# Nanobody variants against a Ligilactobacillus MmcQ/YjbR protein

The target is an MmcQ/YjbR family DNA-binding protein from Ligilactobacillus, possibly a single domain of it.

Target sequence: MNRDDFEKFVIQNYDASFDYPWKKSPRNEVFRHKDSKKWFALVMNVQKKWLGSDEDGMVDVVNLKCDKELVGSLQKEHGIFKAYHMNKENWVTVDLDGGVSDEKLKSLVRMSYDLTSGK

The binder is a 120-residue nanobody (VHH).

Starting sequence: QVQLVESGGGLVQAGGSLRLSCAASGFTSRPLIMGWYRQAPGKQRELVAAIIDDVLAFYADFVEGRFTISRGNAKNTVYLQMNSLSVEDTAVYYCATDSGRGGTSSNWYWGQGTQVTVSS

In silico complex, binder last:
């Protein structure tokens, strides 16, 4: 699912809002719980080489929070990487163009949303 | 009240197979993550396998392709098919789930465990 479809999916299925909190990075899009304002997703456009690829070009990615006991195993999955620009222990980066199925992505979004739900 | 009930453990000869089952009940919503852990005498509990929803399964390195995790149609039951068992697999196997609420591993619920004993 591309970046536009991701935004639509999140807003239609979760009690969430989004904003662009960095003036110097105006395309970095943060998705938050409406009630707590906590982050559960960060969409960015990054160079493919920052994900360890030898390919040139840009790719849309989403950072999602994951269970700390699962983060190492998730990073071994195709299209899922160590977190880009985040604390690596509790986040992964998912390539939105990289063959991760919509079904897998939706499950990972649910995990991130639930892990950041109120306390 | 949350309950996790394991079954399917027992005594098996090396090279044999067992299928573990776990039924979860008492959740207000279907658990997103279910898994299996094991603990051998004198060792710390370790992850064996976990599954997110019924889509993404993953395994500890020592499993080496011998085990398969899956969820039942209602997603409240998790299974572990264990093949090519060796003596090193002898342990108490625990079903576990993350409630998904505000989560660290401290929010996990655990079953009482089922003994698996592999004899040579």
């Amino acid at each position: 699912m591309n970046r536009d479809d991701f935004e639509k999916f999140v807003i239609q299925n979760y009690d969430a809002s989004f904003d662009y909190p960095w003036k110097k990075s105006p395309r970095n899009e943060v998705f938050r719980h409406k009630d707590s304002k906590k982050w559960f997703a960060l969409v960015m456009n990054v160079q493919k080489k920052w994900l360890g690829s030898d390919e040139d070009g840009m790719v849309d990615v989403v950072n999602l929070k994951c269970d700390k006991e699962l983060v190492g195993s998730l990073q071994k999955e195709h299209g899922i990487f160590k977190a880009y620009h985040m604390n690596k222990e509790n986040w992964v980066t998912v390539d939105l163009d990289g063959g991760v199925s919509d079904e897998k992505l939706k499950s990972l979004v649910r995990m991130s949303y639930d892990l950041t739900s109120g306390k | 009240q949350v309950q996790l009930v394991e079954s399917g453990g027992g005594l098996v000869q090396a090279g044999g197979s067992l299928r573990l089952s776990c039924a979860a009940s008492g959740f207000t919503s279907r658990p997103l993550i279910m898994g299996w852990y094991r603990q051998a005498p004198g060792k710390q509990r370790e992850l064996v396998a976990a599954i997110i929803d019924d889509v993404l399964a993953f395994y500890a390195d020592f499993v080496e392709g011998r085990f398969t995790i899956s969820r039942g149609n209602a997603k409240n039951t998790v299974y572990l098919q264990m093949n090519s068992l060796s003596v090193e697999d002898t342990a108490v196997y625990y079903c576990a789930t993350d409630s998904g609420r505000g989560g660290t591993s401290s929010n996990w619920y655990w079953g009482q465990g089922t003994q698996v004993t592999v004899s040579s």

The site is mostly helical and draws on two stretches of the target. D67 to E77 includes the nonpolar L70 and L74 among polar and charged neighbours, while E103 to L115 includes S107, L108, R110 and M111. Numbering is sequential along each chain and follows no antibody scheme.

All structures and binding effects here are computed rather than measured. Each design adds one mutation to the incumbent, the best design so far.

## CDR3 and CDR2 along target D67 to E77

The first design carries W108Y in CDR3. The starting nanobody cannot be placed reliably on the target, so its W108 has no contacts to describe. The predicted change in binding is a large increase, and W108Y is kept. Binder Y108 rests against target D67 and hydrogen-bonds to it, which suggests that tyrosine presents a better-placed donor to this acidic residue than the bulkier tryptophan.

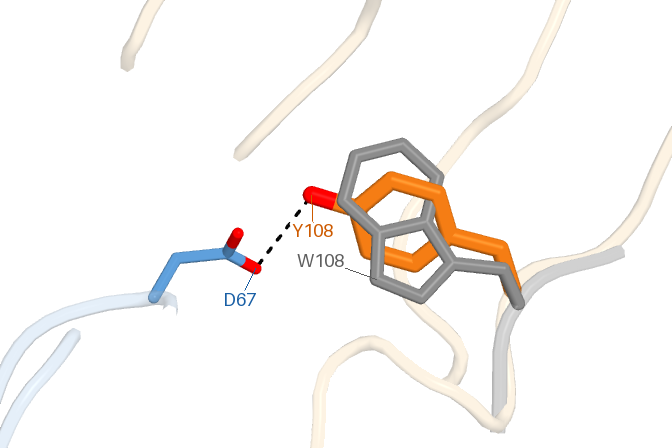
W108Y beside target D67, with the old side chain in gray, the new one in orange and the target in blue. Dashes in these pictures mark polar contacts in a single prediction; the discussion ignores those that don't recur across predictions.

F58V, in CDR2, replaces a ring that lies against target S73, L74 and E77. Modelled affinity is much higher than the incumbent's, and F58V is carried forward. Valine keeps the same partners. Binder L47 and A50 now reach target L70 and binder Y37 meets target E69, while binder I33 leaves target D67. The smaller side chain probably lets this whole face of the nanobody settle closer.

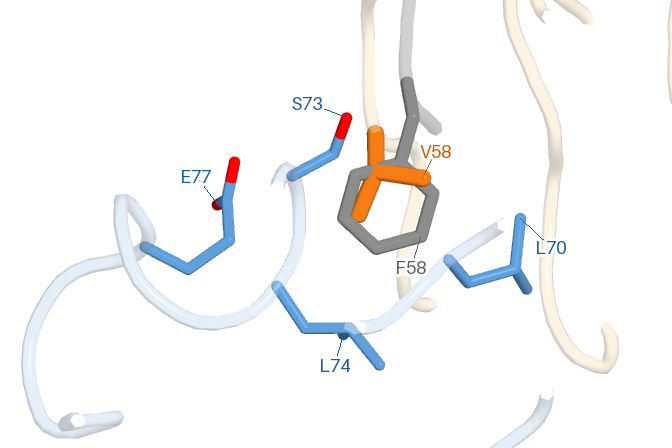
F58V with target L70, S73, L74 and E77.

G100S adds a side chain to a CDR3 glycine that only grazes target D114. The mutation is predicted to leave binding about the same, and the incumbent stays. The serine finds no lasting partner, so its hydroxyl seems to have little to contribute. Binder V55 also loses contact with target K104.

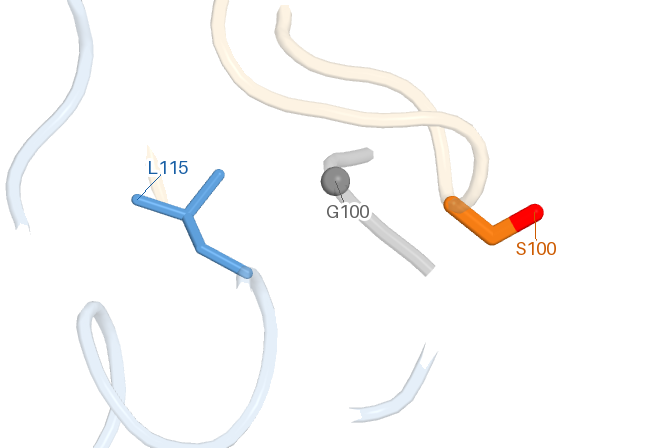
G100S near target L115.

## CDR2 across the target helices

I52V shortens a CDR2 side chain that touches target L70, L74 and S107. By the model's reckoning, this design binds about as well as the incumbent, and it is not kept. Valine only brushes target L70 and S107, while binder I33 regains target D67. Isoleucine's extra reach appears dispensable, despite its central location.

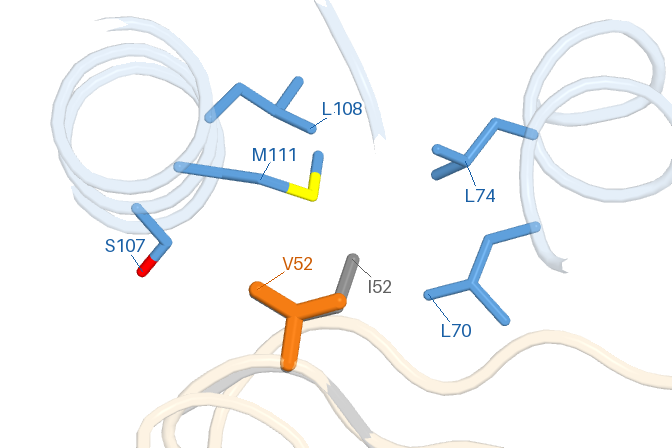
I52V among target L70, L74, S107, L108 and M111.

V58L lengthens the CDR2 residue facing target S73, L74 and E77. The computed verdict is no real change, so valine stays. Leucine holds those contacts and adds target L70, but binder I52, L56 and D61 lose their packing against target L74, L108 and K76, respectively. The local gain may be offset by looser neighbours.

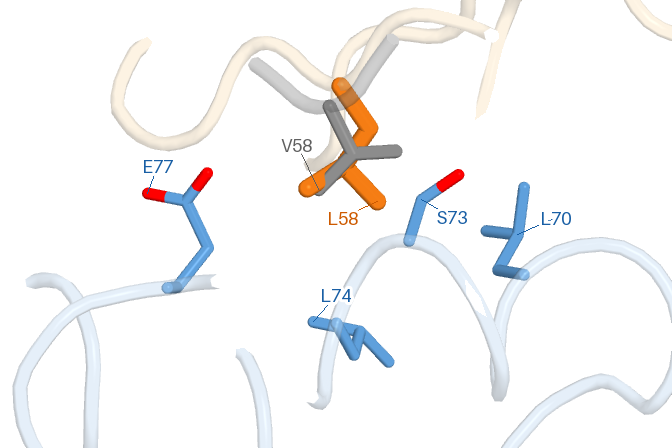
V58L with target L70, S73, L74 and E77.

D53G removes a CDR2 aspartate that hydrogen-bonds to target S107. Predicted binding increases, and D53G joins W108Y and F58V in the incumbent. Glycine hardly reaches target S107. Binder D98 moves away from the like-charged target D67, although binder D54 approaches the like-charged target E103 and binder D61 stops packing against target K76. Aspartate may cost more to strip of water than its hydrogen bond repays, or glycine may let the loop relax.

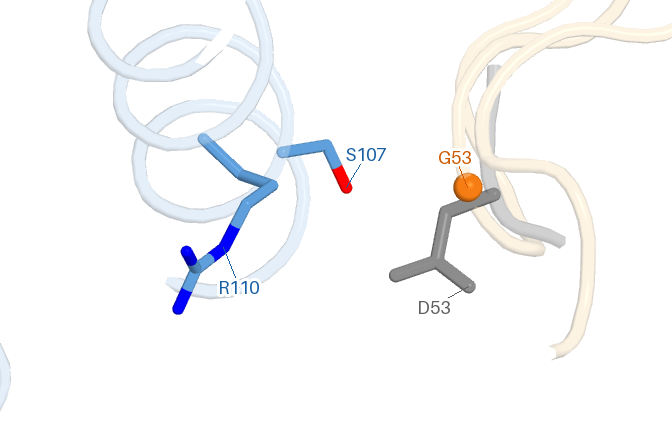
D53G beside target S107 and R110.

## Around target D67, L70 and L74

Y108N replaces the CDR3 tyrosine, which in the incumbent hydrogen-bonds to target D67 and leans on target D67 and E69. Expected affinity is similar, and tyrosine is retained. Asparagine makes no stable contact, but the loop finds other hydrogen bonds. Binder G103 switches its backbone partner from target K68 to D114, and binder S106 bonds to target D67 as binder S105 loses its bonds to target E69. This rearrangement may compensate, and it suggests that W108Y helps partly by removing tryptophan.

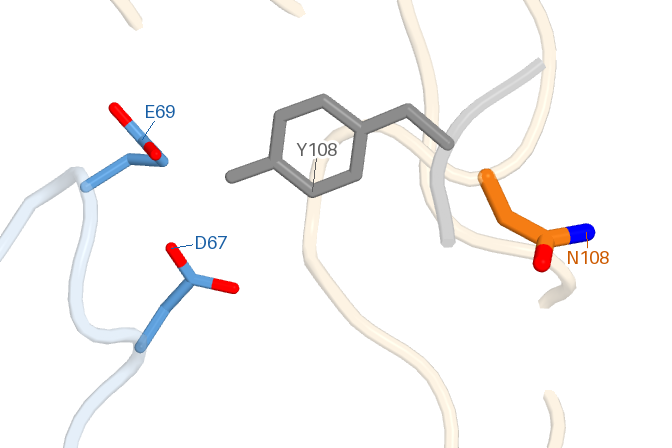
Y108N with target D67 and E69.

L56F puts a ring in place of the CDR2 leucine nestled among target L74, E77, K104 and L108. The calculation predicts essentially unchanged binding, and the incumbent stands. Phenylalanine keeps these partners and also reaches target I80. Binder I33 and D61 pack against target D67 and K76, respectively, and binder D54 moves off target E103. The pocket seems to accept a larger nonpolar group without rewarding it.

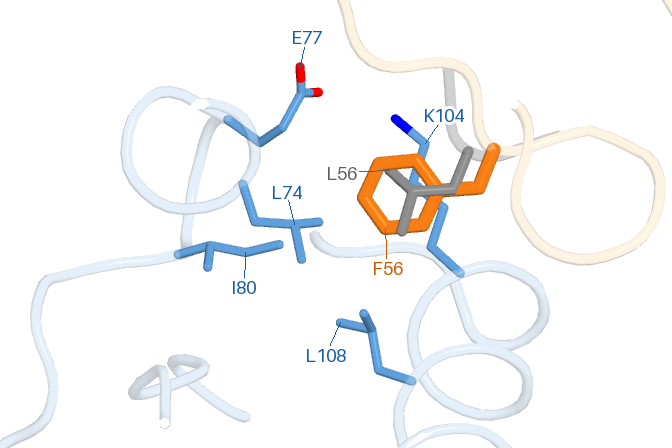
L56F among target L74, E77, I80, K104 and L108.

I33Y, in CDR1, enlarges a residue that sits on target L70 and M111. The model rates this design a weaker binder than the incumbent, and it is dropped. Tyrosine preserves those contacts and both touches and hydrogen-bonds to target D67. Binder I52 gains target M111, but binder A50 loses target L70. The ring may disturb the fit around that leucine by more than the new bond is worth.

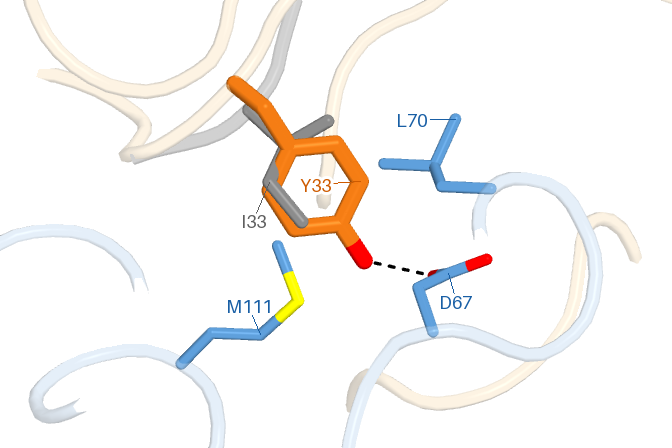
I33Y with target D67, L70 and M111.

V58H brings histidine to the CDR2 position resting on target S73, L74 and E77. The predicted result is a large loss, so valine stays. The design has no dependable placement on the target, leaving no contacts to interpret. A rigid, polar ring plausibly fits poorly where valine and leucine both serve.

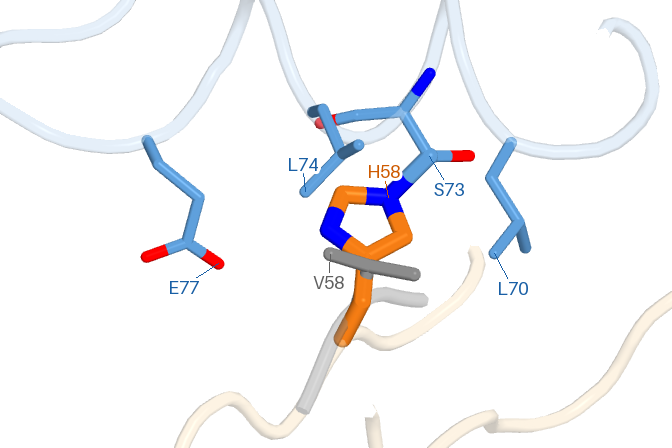
V58H with target L70, S73, L74 and E77.

## CDR3 and the surface around target L70 and M111

R101E reverses the charge of a CDR3 residue that has no persistent target partner. The computed change in binding is negligible, and the mutation is not adopted. Glutamate is just as unengaged as arginine, probably because this side chain lies too far from the target for its charge to matter.

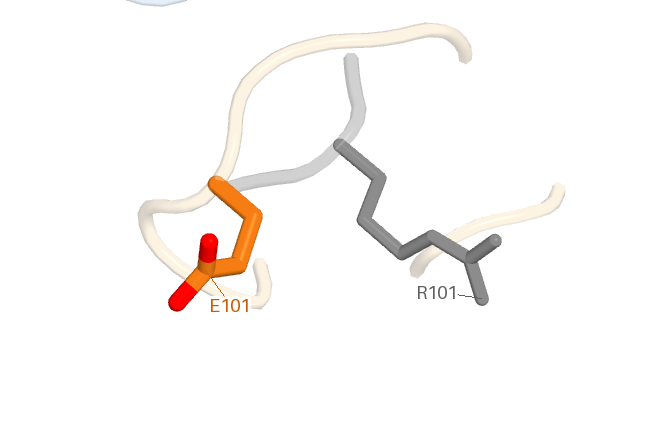
R101E, with the old binder laid onto the new pose and no target residue close enough to draw.

A50V adds bulk to a CDR2 alanine in contact with target L70. Modelled affinity is lower than the incumbent's, and alanine stays. Valine still touches target L70, but binder I33 and I52 both lose it, and binder I52 also loses target L74. Binder L32 gains target S107, binder Y37 hydrogen-bonds to target E69, and binder D98 nears the like-charged target D114. The branched side chain appears to prop its neighbours off the nonpolar patch.

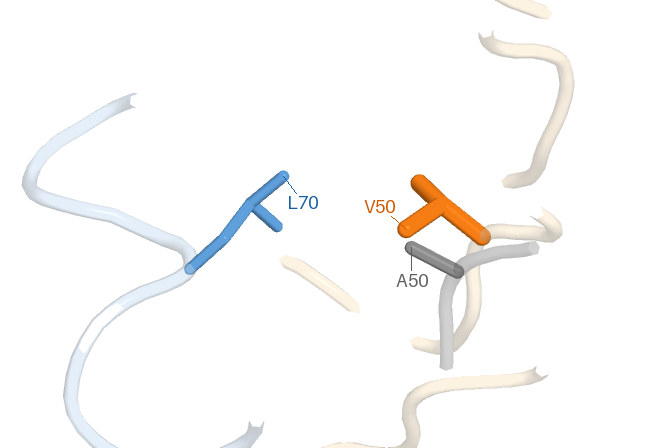
A50V against target L70.

L32P replaces the CDR1 leucine lying across target R110 and M111. It is predicted to weaken binding greatly and is discarded. Proline touches target D114 instead. Binder I52 gains target M111 and binder D54 leaves target E103, while binder V58 loses target E77 and binder S105 loses its backbone bond to target E69. Lost leucine packing and proline's constraint on the backbone could both contribute, and this design cannot separate them.

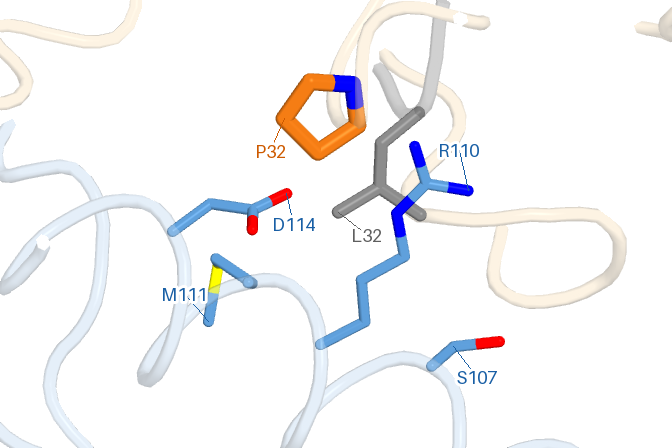
L32P with target S107, R110, M111 and D114.

## CDR3 and CDR2 from target E69 to E77

S105P changes a CDR3 serine that touches target E69 and hydrogen-bonds to it through both backbone and side chain. In the model, this design is about as good a binder as the incumbent, which remains in place. Proline maintains the contact but has neither a hydroxyl nor a backbone NH to donate. Those bonds may be worth little because water can satisfy the glutamate equally well.

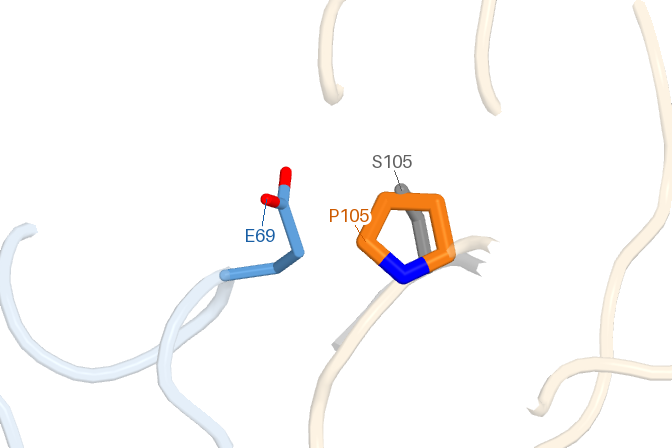
S105P beside target E69.

V58Y places tyrosine where the CDR2 valine meets target S73, L74 and E77. The computed call is a large loss, and the mutation is rejected. No reliable complex emerges. With phenylalanine, histidine and tyrosine all predicted to fall far below valine, ring shape looks like the shared difficulty, perhaps worsened by polarity in the latter two.

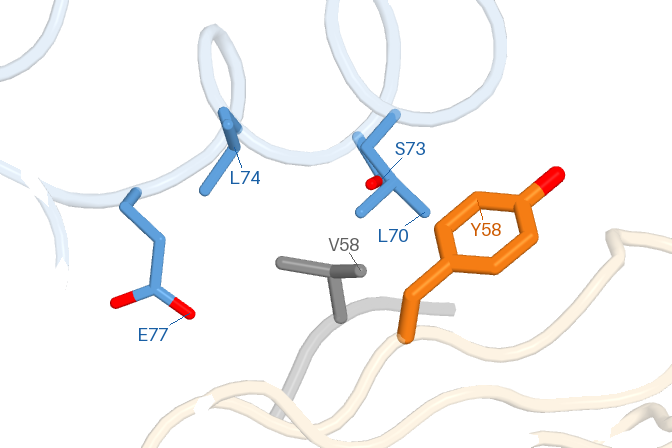
V58Y with target L70, S73, L74 and E77.

## CDR2 near target E103 and K104

L56R introduces a charge at the CDR2 leucine surrounded by target L74, E77, K104 and L108. Predicted binding decreases sharply, and leucine is retained. The nanobody can no longer be positioned with confidence. Since phenylalanine is tolerated here, burying a charge is a likelier problem than size alone, even with target E77 nearby.

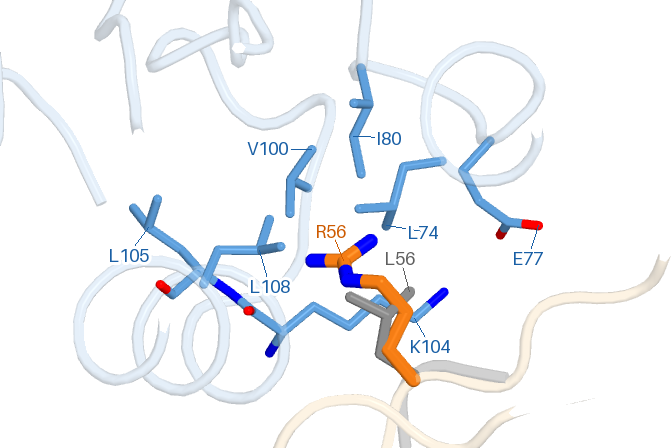
L56R laid onto the earlier design's pose, among target residues including L74, E77, I80, K104 and L108.

D54R reverses the charge of the CDR2 aspartate that sits close to target E103, another acid. Expected affinity is lower, so the incumbent holds. Arginine forms a salt bridge with target E103. However, binder A50 leaves target L70, binder G103 and S105 lose their backbone bonds to target K68 and E69, and binder D98 approaches the like-charged target D114. Accommodating the long side chain may shift the nanobody at a cost the salt bridge cannot cover.

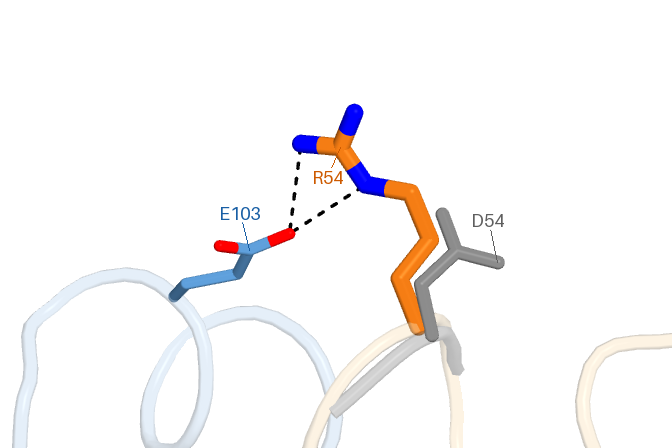
D54R beside target E103.

## The CDR3 backbone at target K68

G103A adds a methyl group to a CDR3 glycine whose backbone hydrogen-bonds to that of target K68. Binding is predicted to stay about level, and glycine remains. Alanine gives up that bond and just skims target D114, which the like-charged binder D98 also approaches. Binder S105 loses its backbone bond to target E69, and binder Y108 stops packing against target D67 and E69. The contacts do not explain why these losses cost so little.

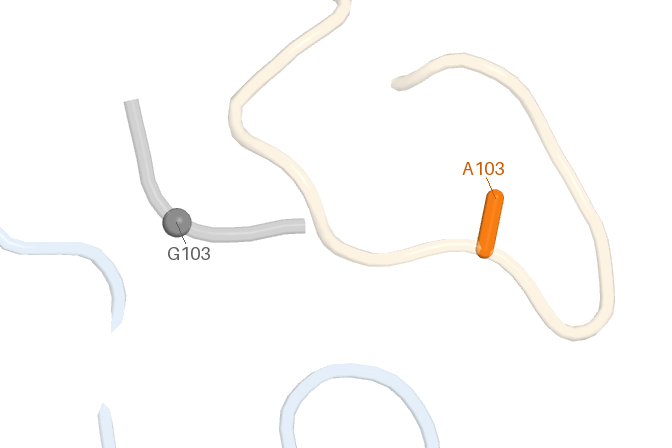
G103A, with the old binder overlaid on the new pose and no target residue within drawing range.

## The whole interface

The best design carries W108Y, F58V and D53G. It is predicted to bind far better than the start, and its interface is modelled with confidence.

Final sequence: QVQLVESGGGLVQAGGSLRLSCAASGFTSRPLIMGWYRQAPGKQRELVAAIIGDVLAVYADFVEGRFTISRGNAKNTVYLQMNSLSVEDTAVYYCATDSGRGGTSSNYYWGQGTQVTVSS

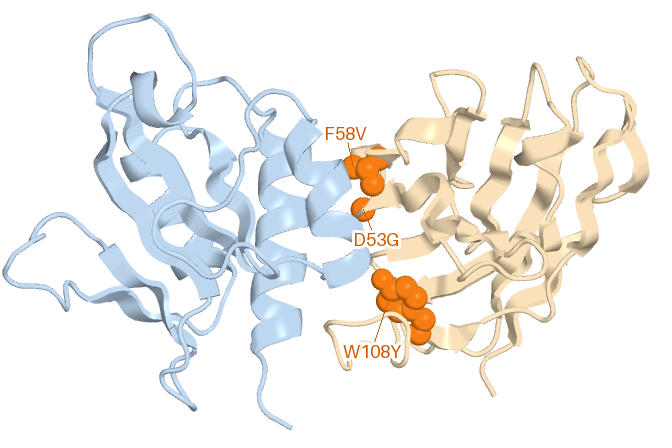
The final complex, with the target in pale blue, the binder in pale orange and the side chains that differ from the start as orange spheres.

The predictions favor a close-fitting nonpolar surface over target L70, L74, L108 and M111, supplied by binder L32, I33, L47, A50, I52, L56 and V58. On the binder, position 58 does best with an aliphatic side chain, valine or leucine, and position 56 with a hydrophobic one, leucine or phenylalanine. Position 52 accepts isoleucine or valine. Among the residues compared, the model prefers leucine at 32, isoleucine at 33, the small alanine at 50 and glycine at 53.

Polar contacts surround this core. Binder Y59 makes backbone hydrogen bonds to target S73 and K76, and binder D61 forms a salt bridge with target K76, though neither binder position is varied here. CDR3 meets target D67, K68 and E69 and appears forgiving: tyrosine is strongly favored over tryptophan at binder position 108, but asparagine does about as well, and the mutations tried at 100, 101, 103 and 105 make little difference.

The predictions argue against rings at binder position 58, arginine at 56 or 54, proline at 32, and added bulk at 33 or 50. They favor preserving the fit around target L70 over gaining a hydrogen bond or salt bridge that disturbs it.